# Recognition of a Loop and a Helix by a Nanobody

A surface that mixes acidic, basic and aromatic groups poses a chemical problem: a binder must compensate for the water it strips from each polar group while also fitting the shapes between them. The target here, a DUF7848 domain-containing protein from *Streptomyces*, presents such a surface where a loop runs beside a helix.

Target sequence: MAHTIRHAPEGGITYEVICAAYRCGAESGPQDEQEAAQDWALRHTGRTGHDLFRRVFTDHARVTRTAEPSHDPNPVGRDGGGG

Starting nanobody sequence: QVQLVESGGGLVQAGGSLRLSCAASGNIRRINDAGWYRQTPGSQRELVATIFLGSRYGAGNTNYVDSVKGRFTISGDNAKNTVYLQMSSLKPEDTAVYYCNLEILLASKNRLYDYWGQGTQVTVSS

Modelled complex:
């Protein structure tokens, strides 16, 4: 019994940054656009001089149970062309 | 729709105190960052104080321009969606228009937006 796992793009992606400077802990919170999280970090650096951030992204995955590898269902009297 | 209401400015004698308030209303998840800025005619807007309210690890850090350290205190209250600037020992050089800037995480989007108050005049007479 086989399973596959794939990125599930319908769930979207969120992006966060958290300042890693000692005792700062300031964070952007969840952003739907990576540039928004990055822009927040750049502004934070401009205001504080803090320059290290933990980046967090969250996406979704879908697991599906694949059918057993199928035998070729050969329709009677039909030889499909290549391709 | 986020609306900012600034209050607390006005005329005060040197040595006096004022408390500025900047309250946000609307569909807000939180105020993430905030600051107070001031501007005099012919000058660039100057940062006065900032506070990080969206800190994962505790109370927000504050920063002040040197000229107001020990006299001004910025604070914020996400339960009330409000940021304050307590100004004490006011000097004539503190005369300016003061603007709040709120970086707000909306309830309806995973997005930060910057909002500016309209400005409130603080005038310190000698």
């Amino acid at each position: 019994m086989a399973h596959t796992i794939r990125h599930a793009p319908e769930g979207g992606i969120t992006y966060e940054v958290i300042c890693a400077a000692y005792r700062c802990g300031a964070e952007s919170g969840p952003q739907d656009e990576q540039e928004a999280a990055q822009d927040w970090a750049l502004r934070h650096t401009g205001r504080t001089g803090h320059d290290l951030f933990r980046r967090v992204f969250t996406d979704h995955a879908r697991v599906t149970r694949t059918a057993e590898p199928s035998h070729d269902p050969n329709p009677v009297g039909r030889d499909g062309g290549g391709g | 729709q986020v609306q900012l209401v600034e209050s607390g400015g006005g005329l005060v004698q040197a040595g006096g105190s004022l408390r500025l308030s900047c309250a946000a209303s609307g569909n807000i998840r939180r105020i993430n960052d905030a600051g107070w800025y001031r501007q005099t005619p012919g000058s660039q807007r100057e940062l006065v104080a900032t506070i990080f309210l969206g800190s994962r690890y505790g109370a927000g850090n504050t920063n002040y321009v040197d000229s107001v350290k020990g006299r001004f205190t910025i604070s914020g209250d996400n339960a009330k969606n409000t940021v304050y600037l307590q100004m004490s020992s006011l000097k004539p050089e503190d005369t300016a228009v003061y603007y709040c800037n709120l970086e707000i995480l909306l309830a309806s989007k995973n997005r930060l937006y910057d909002y500016w108050g309209q400005g409130t005049q603080v005038t310190v007479s000698s």

All structures and changes in binding described here are computed by a model, and none is measured. Residues are numbered sequentially along each chain, without an antibody numbering scheme. Every mutation is in the binder, and each design is compared with the reference, the best design up to that point.

## The helix and the edge of the loop

The first design makes E103D in CDR3. The starting nanobody has no reliable modelled pose, so the partners of Glu103 are unknown. The prediction flags E103D as probably tighter than the start, and it becomes the reference. Asp103 rests against target Arg43 and forms salt bridges with both Arg43 and Arg47. Since the charge is unchanged, the shorter side chain probably places its carboxylate better.

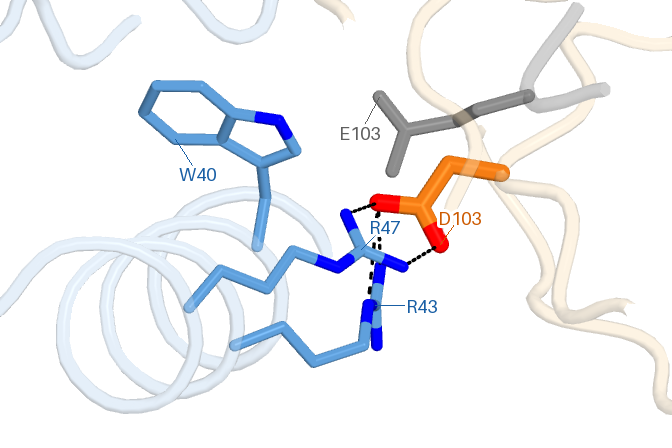
E103D, with the old side chain in gray, the new one in orange, and target Trp40, Arg43 and Arg47 in blue. The close-ups each come from a single predicted structure, whose polar contacts are dashed; a bond that most other predictions lack is treated as absent in the text.

N32D+Y57A changes CDR1's Asn32, which hydrogen-bonds to the backbone of target Glu27, and CDR2's Tyr57, which grazes target Gly25 and Ala26. The binder bearing both is predicted to engage the target far less tightly than the reference does. No dependable pose remains. Aspartate lacks the amide's hydrogen-bond donor and brings negative charge to an acidic loop, but the loss of the tyrosine may also matter.

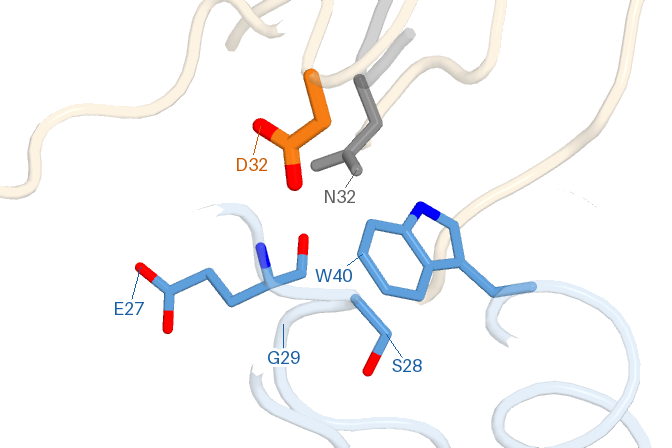
N32D beside target Glu27, Ser28, Gly29 and Trp40.

D103Q replaces the aspartate that bridges target Arg43 and Arg47. In the model, this makes for a worse binder. Gln103 still lies against Arg43 and hydrogen-bonds to it, but both salt bridges disappear, and contacts shift around CDR2. A neutral amide seems an incomplete substitute for a carboxylate between two cations.

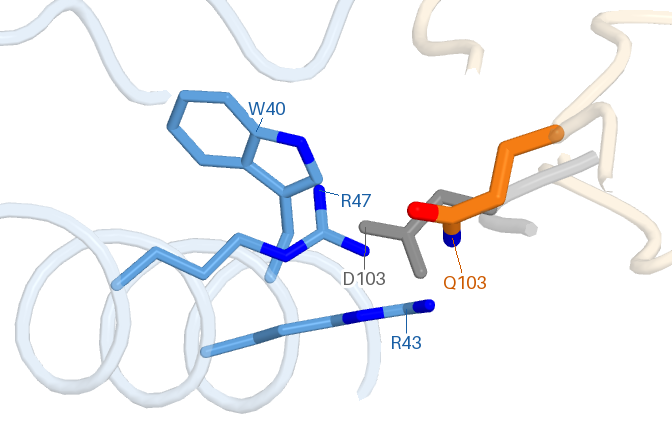
D103Q with target Trp40, Arg43 and Arg47.

The binder is next altered by D103Y+L112Y. Asp103 pairs with the two target arginines, while CDR3's Leu112 sits against target Ser28, Gln31 and Trp40. The predicted grip is greatly loosened, and the binder can no longer be placed with confidence. Lost charge and crowding by the rings are both plausible causes, which this design cannot separate.

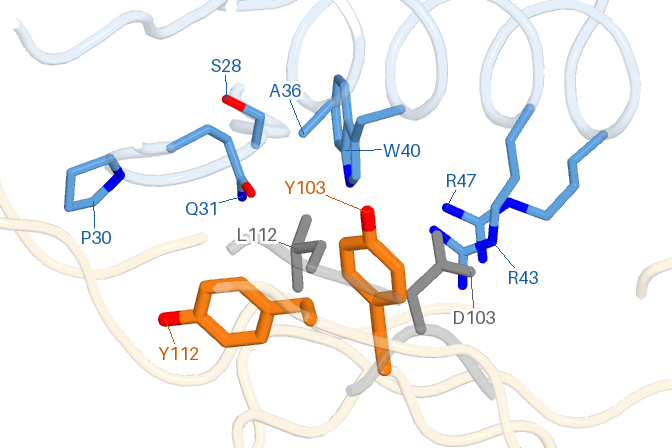
D103Y+L112Y among target Ser28, Gln31, Trp40, Arg43 and Arg47.

## Side chains along the loop

F52Y adds a hydroxyl to a CDR2 ring that lies against target Ala26 and Glu27. Once it is made, the computed interaction is strengthened, and F52Y joins E103D in the reference. Tyr52 keeps the Ala26 contact and hydrogen-bonds to the Glu27 backbone, while binder Asp33 gains contact with target Arg47. Tyrosine probably helps by adding a polar attachment without giving up the ring.

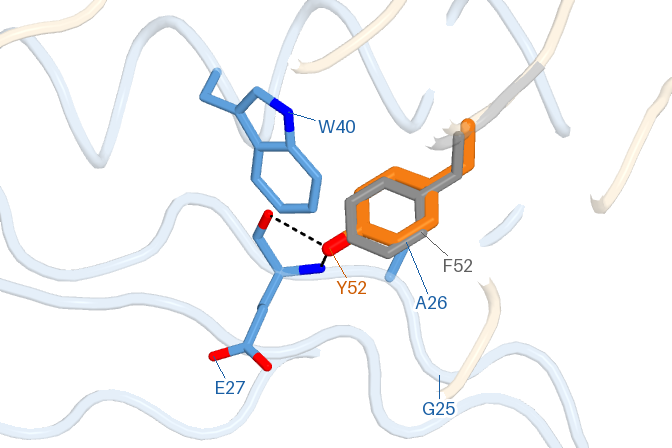
F52Y near target Gly25, Ala26, Glu27 and Trp40.

Y52R exchanges that tyrosine, with its contacts to target Ala26 and Glu27, for a long, flexible cation. The mutation sharply weakens predicted binding. With no trustworthy pose, there are no new contacts to inspect. Arginine may lack the necessary shape, or its charge may be unwelcome near the basic helix.

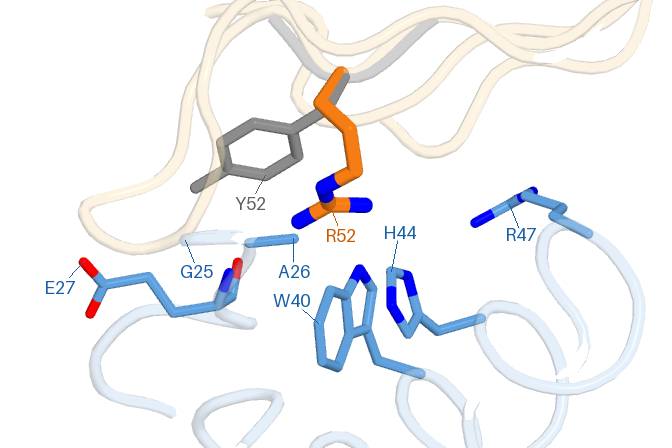
Y52R, laid onto the earlier design's pose, with target Ala26, Glu27, Trp40, His44 and Arg47.

L112G removes the side chain that touches target Ser28, Gln31 and Trp40, from a residue whose backbone also hydrogen-bonds to Gln31. The model marks it as probably far looser than the reference. The backbone bond survives, and binder Asn110 picks up target Pro30, but the leucine's packing is gone. That nonpolar bulk appears important, although glycine's flexibility may add to the cost.

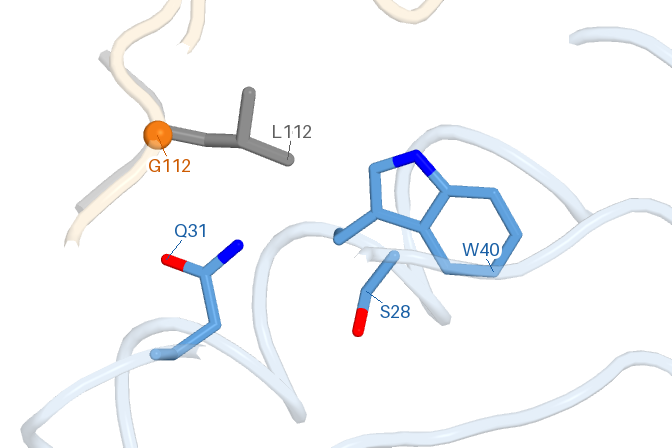
L112G with target Ser28, Gln31 and Trp40.

Y52R+D114E replaces the tyrosine at target Ala26 and Glu27 and lengthens CDR3's Asp114, a salt-bridge partner of target Arg43. This binder is expected to engage the target far less tightly than the reference does, and it has no settled pose. Y52R alone already produces a large loss, so little can be learned about D114E.

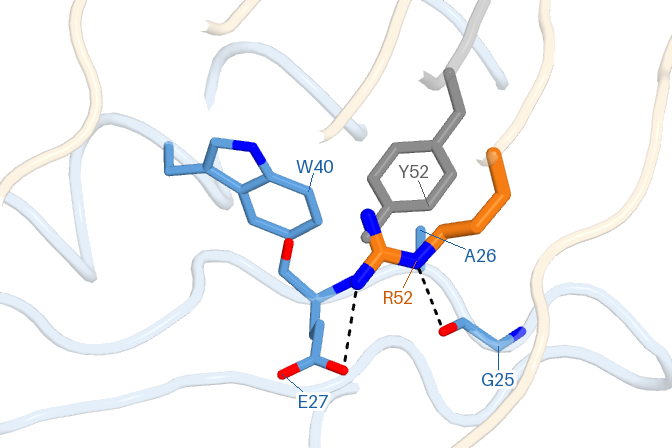
Y52R beside target Gly25, Ala26, Glu27 and Trp40.

In Y57L+R111F, the outgoing tyrosine touches target Gly25, and the outgoing CDR3 arginine lies on target Glu33 and Ala36, forming a salt bridge with Glu33. The pair makes for an essentially unchanged binder in the prediction and is not kept. Leu57 only brushes target Cys24 and Gly25, while Phe111 retains the packing without the charge. The salt bridge therefore looks dispensable, unless the two mutations offset each other.

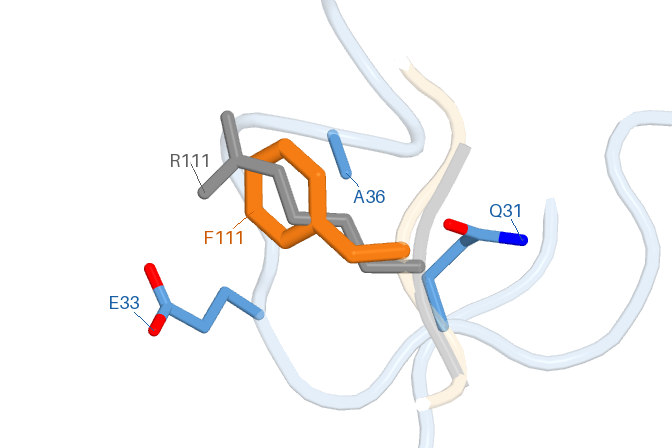
R111F with target Gln31, Glu33 and Ala36.

## The CDR2 face

G54N+S55T alters two neighbours: Gly54 has no consistent target contact, and Ser55 scarcely reaches target Glu27. The modelled grip is tightened, and both mutations enter the reference. Asn54 makes a backbone-to-backbone hydrogen bond with Glu27, and Thr55 settles on target Gly25 and Ala26.

Binder Tyr52 also trades its Glu27 bond for packing on target Trp40 and His44 and a hydrogen bond to His44, while binder Asp33 loses packing on the helix. The gain may reflect a reseating of CDR2, and neither mutation can be credited alone.

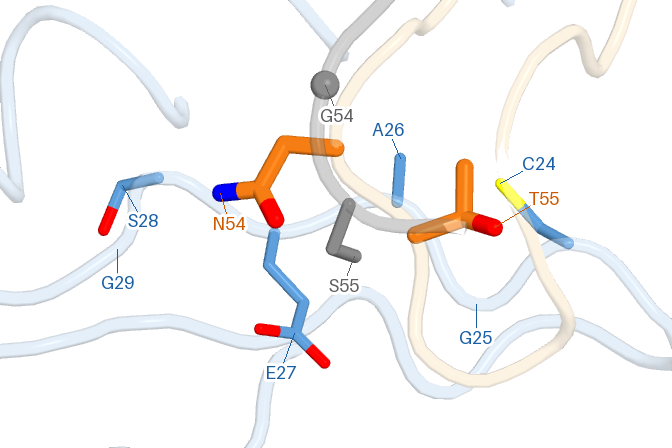
G54N+S55T along the target segment from Cys24 to Gly29.

Y57W enlarges a ring that now contacts target Cys24 and Gly25. Once it is made, the predicted interaction stays about as it is in the reference, which keeps its tyrosine. Trp57 touches only Gly25, so the extra aromatic surface apparently finds nothing more to cover.

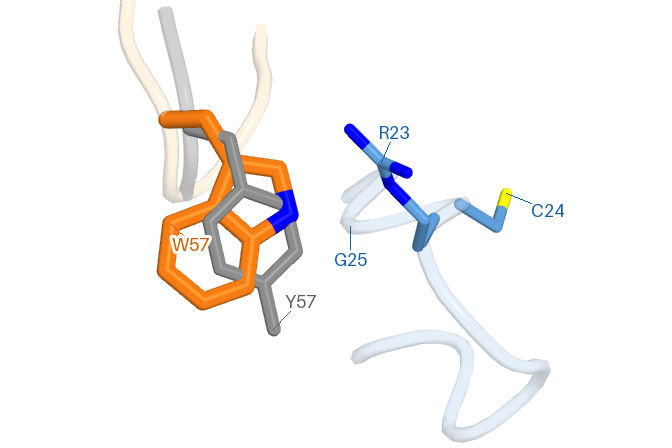
Y57W near target Arg23, Cys24 and Gly25.

Y52D replaces a tyrosine that now lies against target Ala26, Trp40 and His44 and hydrogen-bonds to His44 and Arg47. It greatly weakens computed binding. Asp52 retains only Ala26, and binder Asn101 loses its hydrogen bonds to target Arg47. Although an acid might seem suited to the basic helix, this one is probably too short to span loop and helix as the ring does.

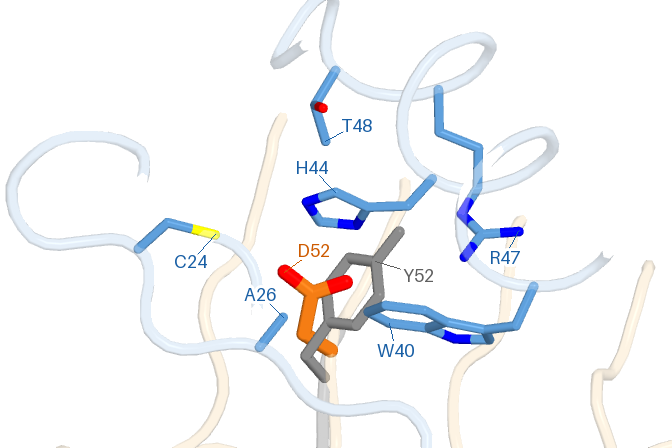
Y52D with target Ala26, Trp40, His44 and Arg47.

R56T changes an arginine that touches target Ile18, Gly25 and Glu27, bonds to the latter two through its backbone, and sits near the like-charged target Arg54. The model rates it as probably indistinguishable from the reference, and Arg56 stays. Thr56 preserves both backbone bonds and adds side-chain hydrogen bonds to Gly25 and Glu27. These, with relief from charge repulsion, may balance the lost packing.

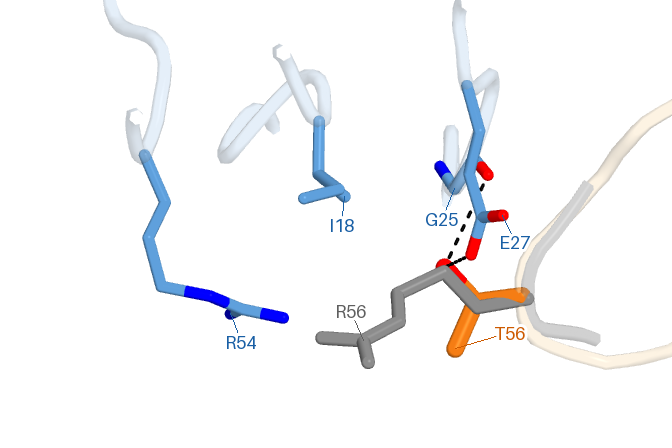
R56T among target Ile18, Gly25, Glu27 and Arg54.

## The two ends of the helix

R111Y replaces the arginine that lies on target Glu33 and Ala36 and pairs its charge with Glu33. The binder bearing it is predicted to engage the target more tightly, and it becomes the reference. Tyr111 keeps both packing contacts, while binder Asn110 gains contact with target Gln31 and a backbone hydrogen bond to target Asp32. The benefit may come through this neighbour. Phenylalanine gave no net gain earlier, but it came with Y57L in a different reference, so the hydroxyl's role is uncertain.

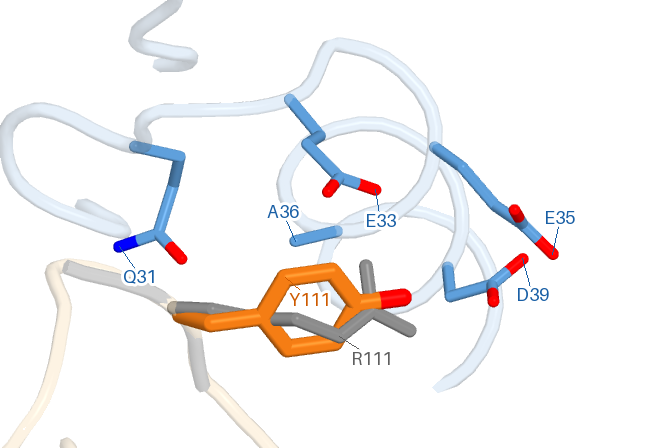
R111Y with target Gln31, Glu33, Glu35, Ala36 and Asp39.

Y52F+Y111R restores two starting residues. Tyr52 hydrogen-bonds to target His44 and Arg47, and Tyr111 covers target Glu33 and Ala36. By the model's estimate, the pair makes for a far worse binder. Phe52 meets target Ala26, His44, Arg47 and Thr48 without hydrogen bonds, and Arg111 regains its salt bridge. Binder Asp33 and Asn101 each lose a polar link to target Arg47. Each tyrosine was favored when introduced alone, so both reversals probably contribute, in unknown shares.

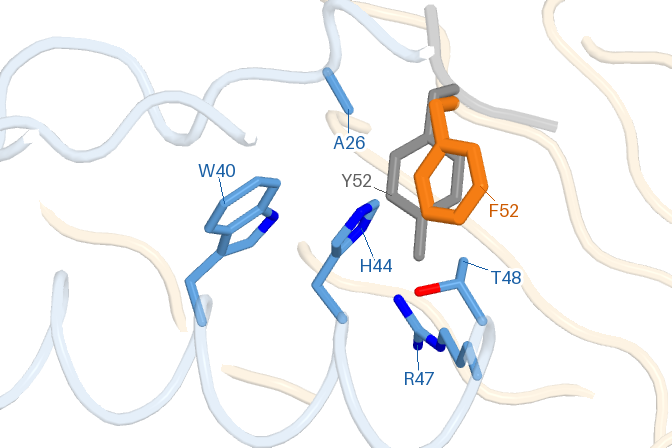
Y52F among target Ala26, Trp40, His44, Arg47 and Thr48.

A34K alters a small CDR1 residue in faint contact with target Arg47. The predicted grip is severely loosened. Lys34 finds no lasting partner, binder Thr50 loses target Arg47, and binder Tyr52 loses its packing on target Trp40 and its bond to His44. A few new contacts elsewhere do not compensate. The lysine's bulk, or its charge near Arg47, probably disturbs its neighbours.

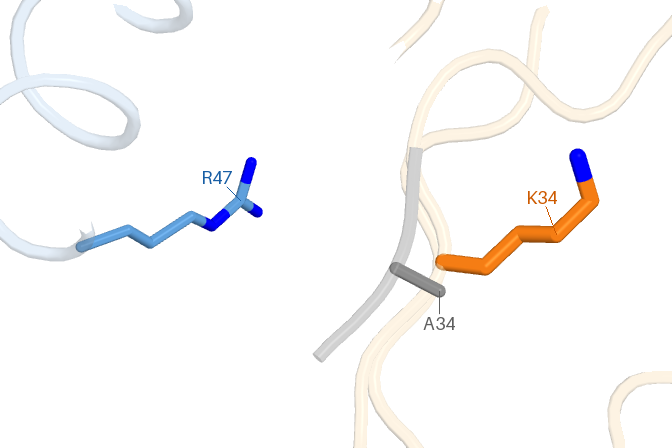
A34K beside target Arg47.

## The interface as a whole

The best design carries F52Y+G54N+S55T+E103D+R111Y. It is predicted to bind far better than the starting nanobody, and its interface is modelled with confidence.

Final sequence: QVQLVESGGGLVQAGGSLRLSCAASGNIRRINDAGWYRQTPGSQRELVATIYLNTRYGAGNTNYVDSVKGRFTISGDNAKNTVYLQMSSLKPEDTAVYYCNLDILLASKNYLYDYWGQGTQVTVSS

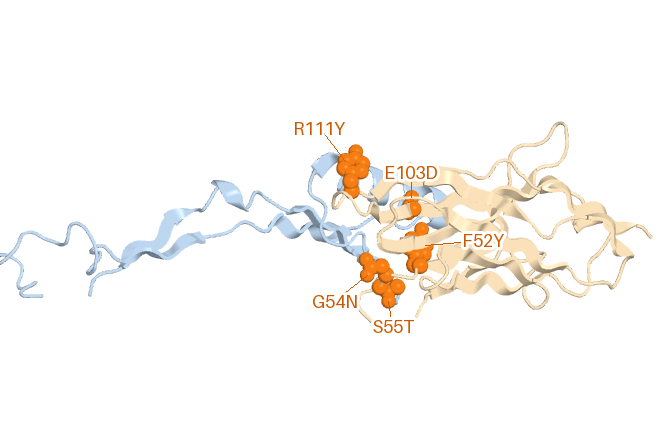
The final complex, with the target in pale blue, the binder in pale orange, and side chains that differ from the start as orange spheres.

At the target's helix, the predictions favor short acids facing Arg43 and Arg47. Binder position 103 prefers aspartate to glutamate or glutamine, and binder Asp33 and Asp114 supply further salt bridges, though neither is tested alone. Position 52 favors tyrosine, whose ring spans loop and helix and whose hydroxyl can bond to target His44 and Arg47. Position 112 favors keeping leucine's nonpolar bulk against target Trp40.

Along the target's loop, the predictions favor backbone hydrogen bonds and close packing, as with the binder's Asn54 and Thr55 together. Tyrosine is preferred to arginine at 111, even at the cost of a salt bridge. Positions 56 and 57 appear more tolerant.

The changes to avoid, on these predictions, are arginine or aspartate at binder position 52, loss of the charge at 103, glycine at 112, lysine at 34, and the combination N32D+Y57A.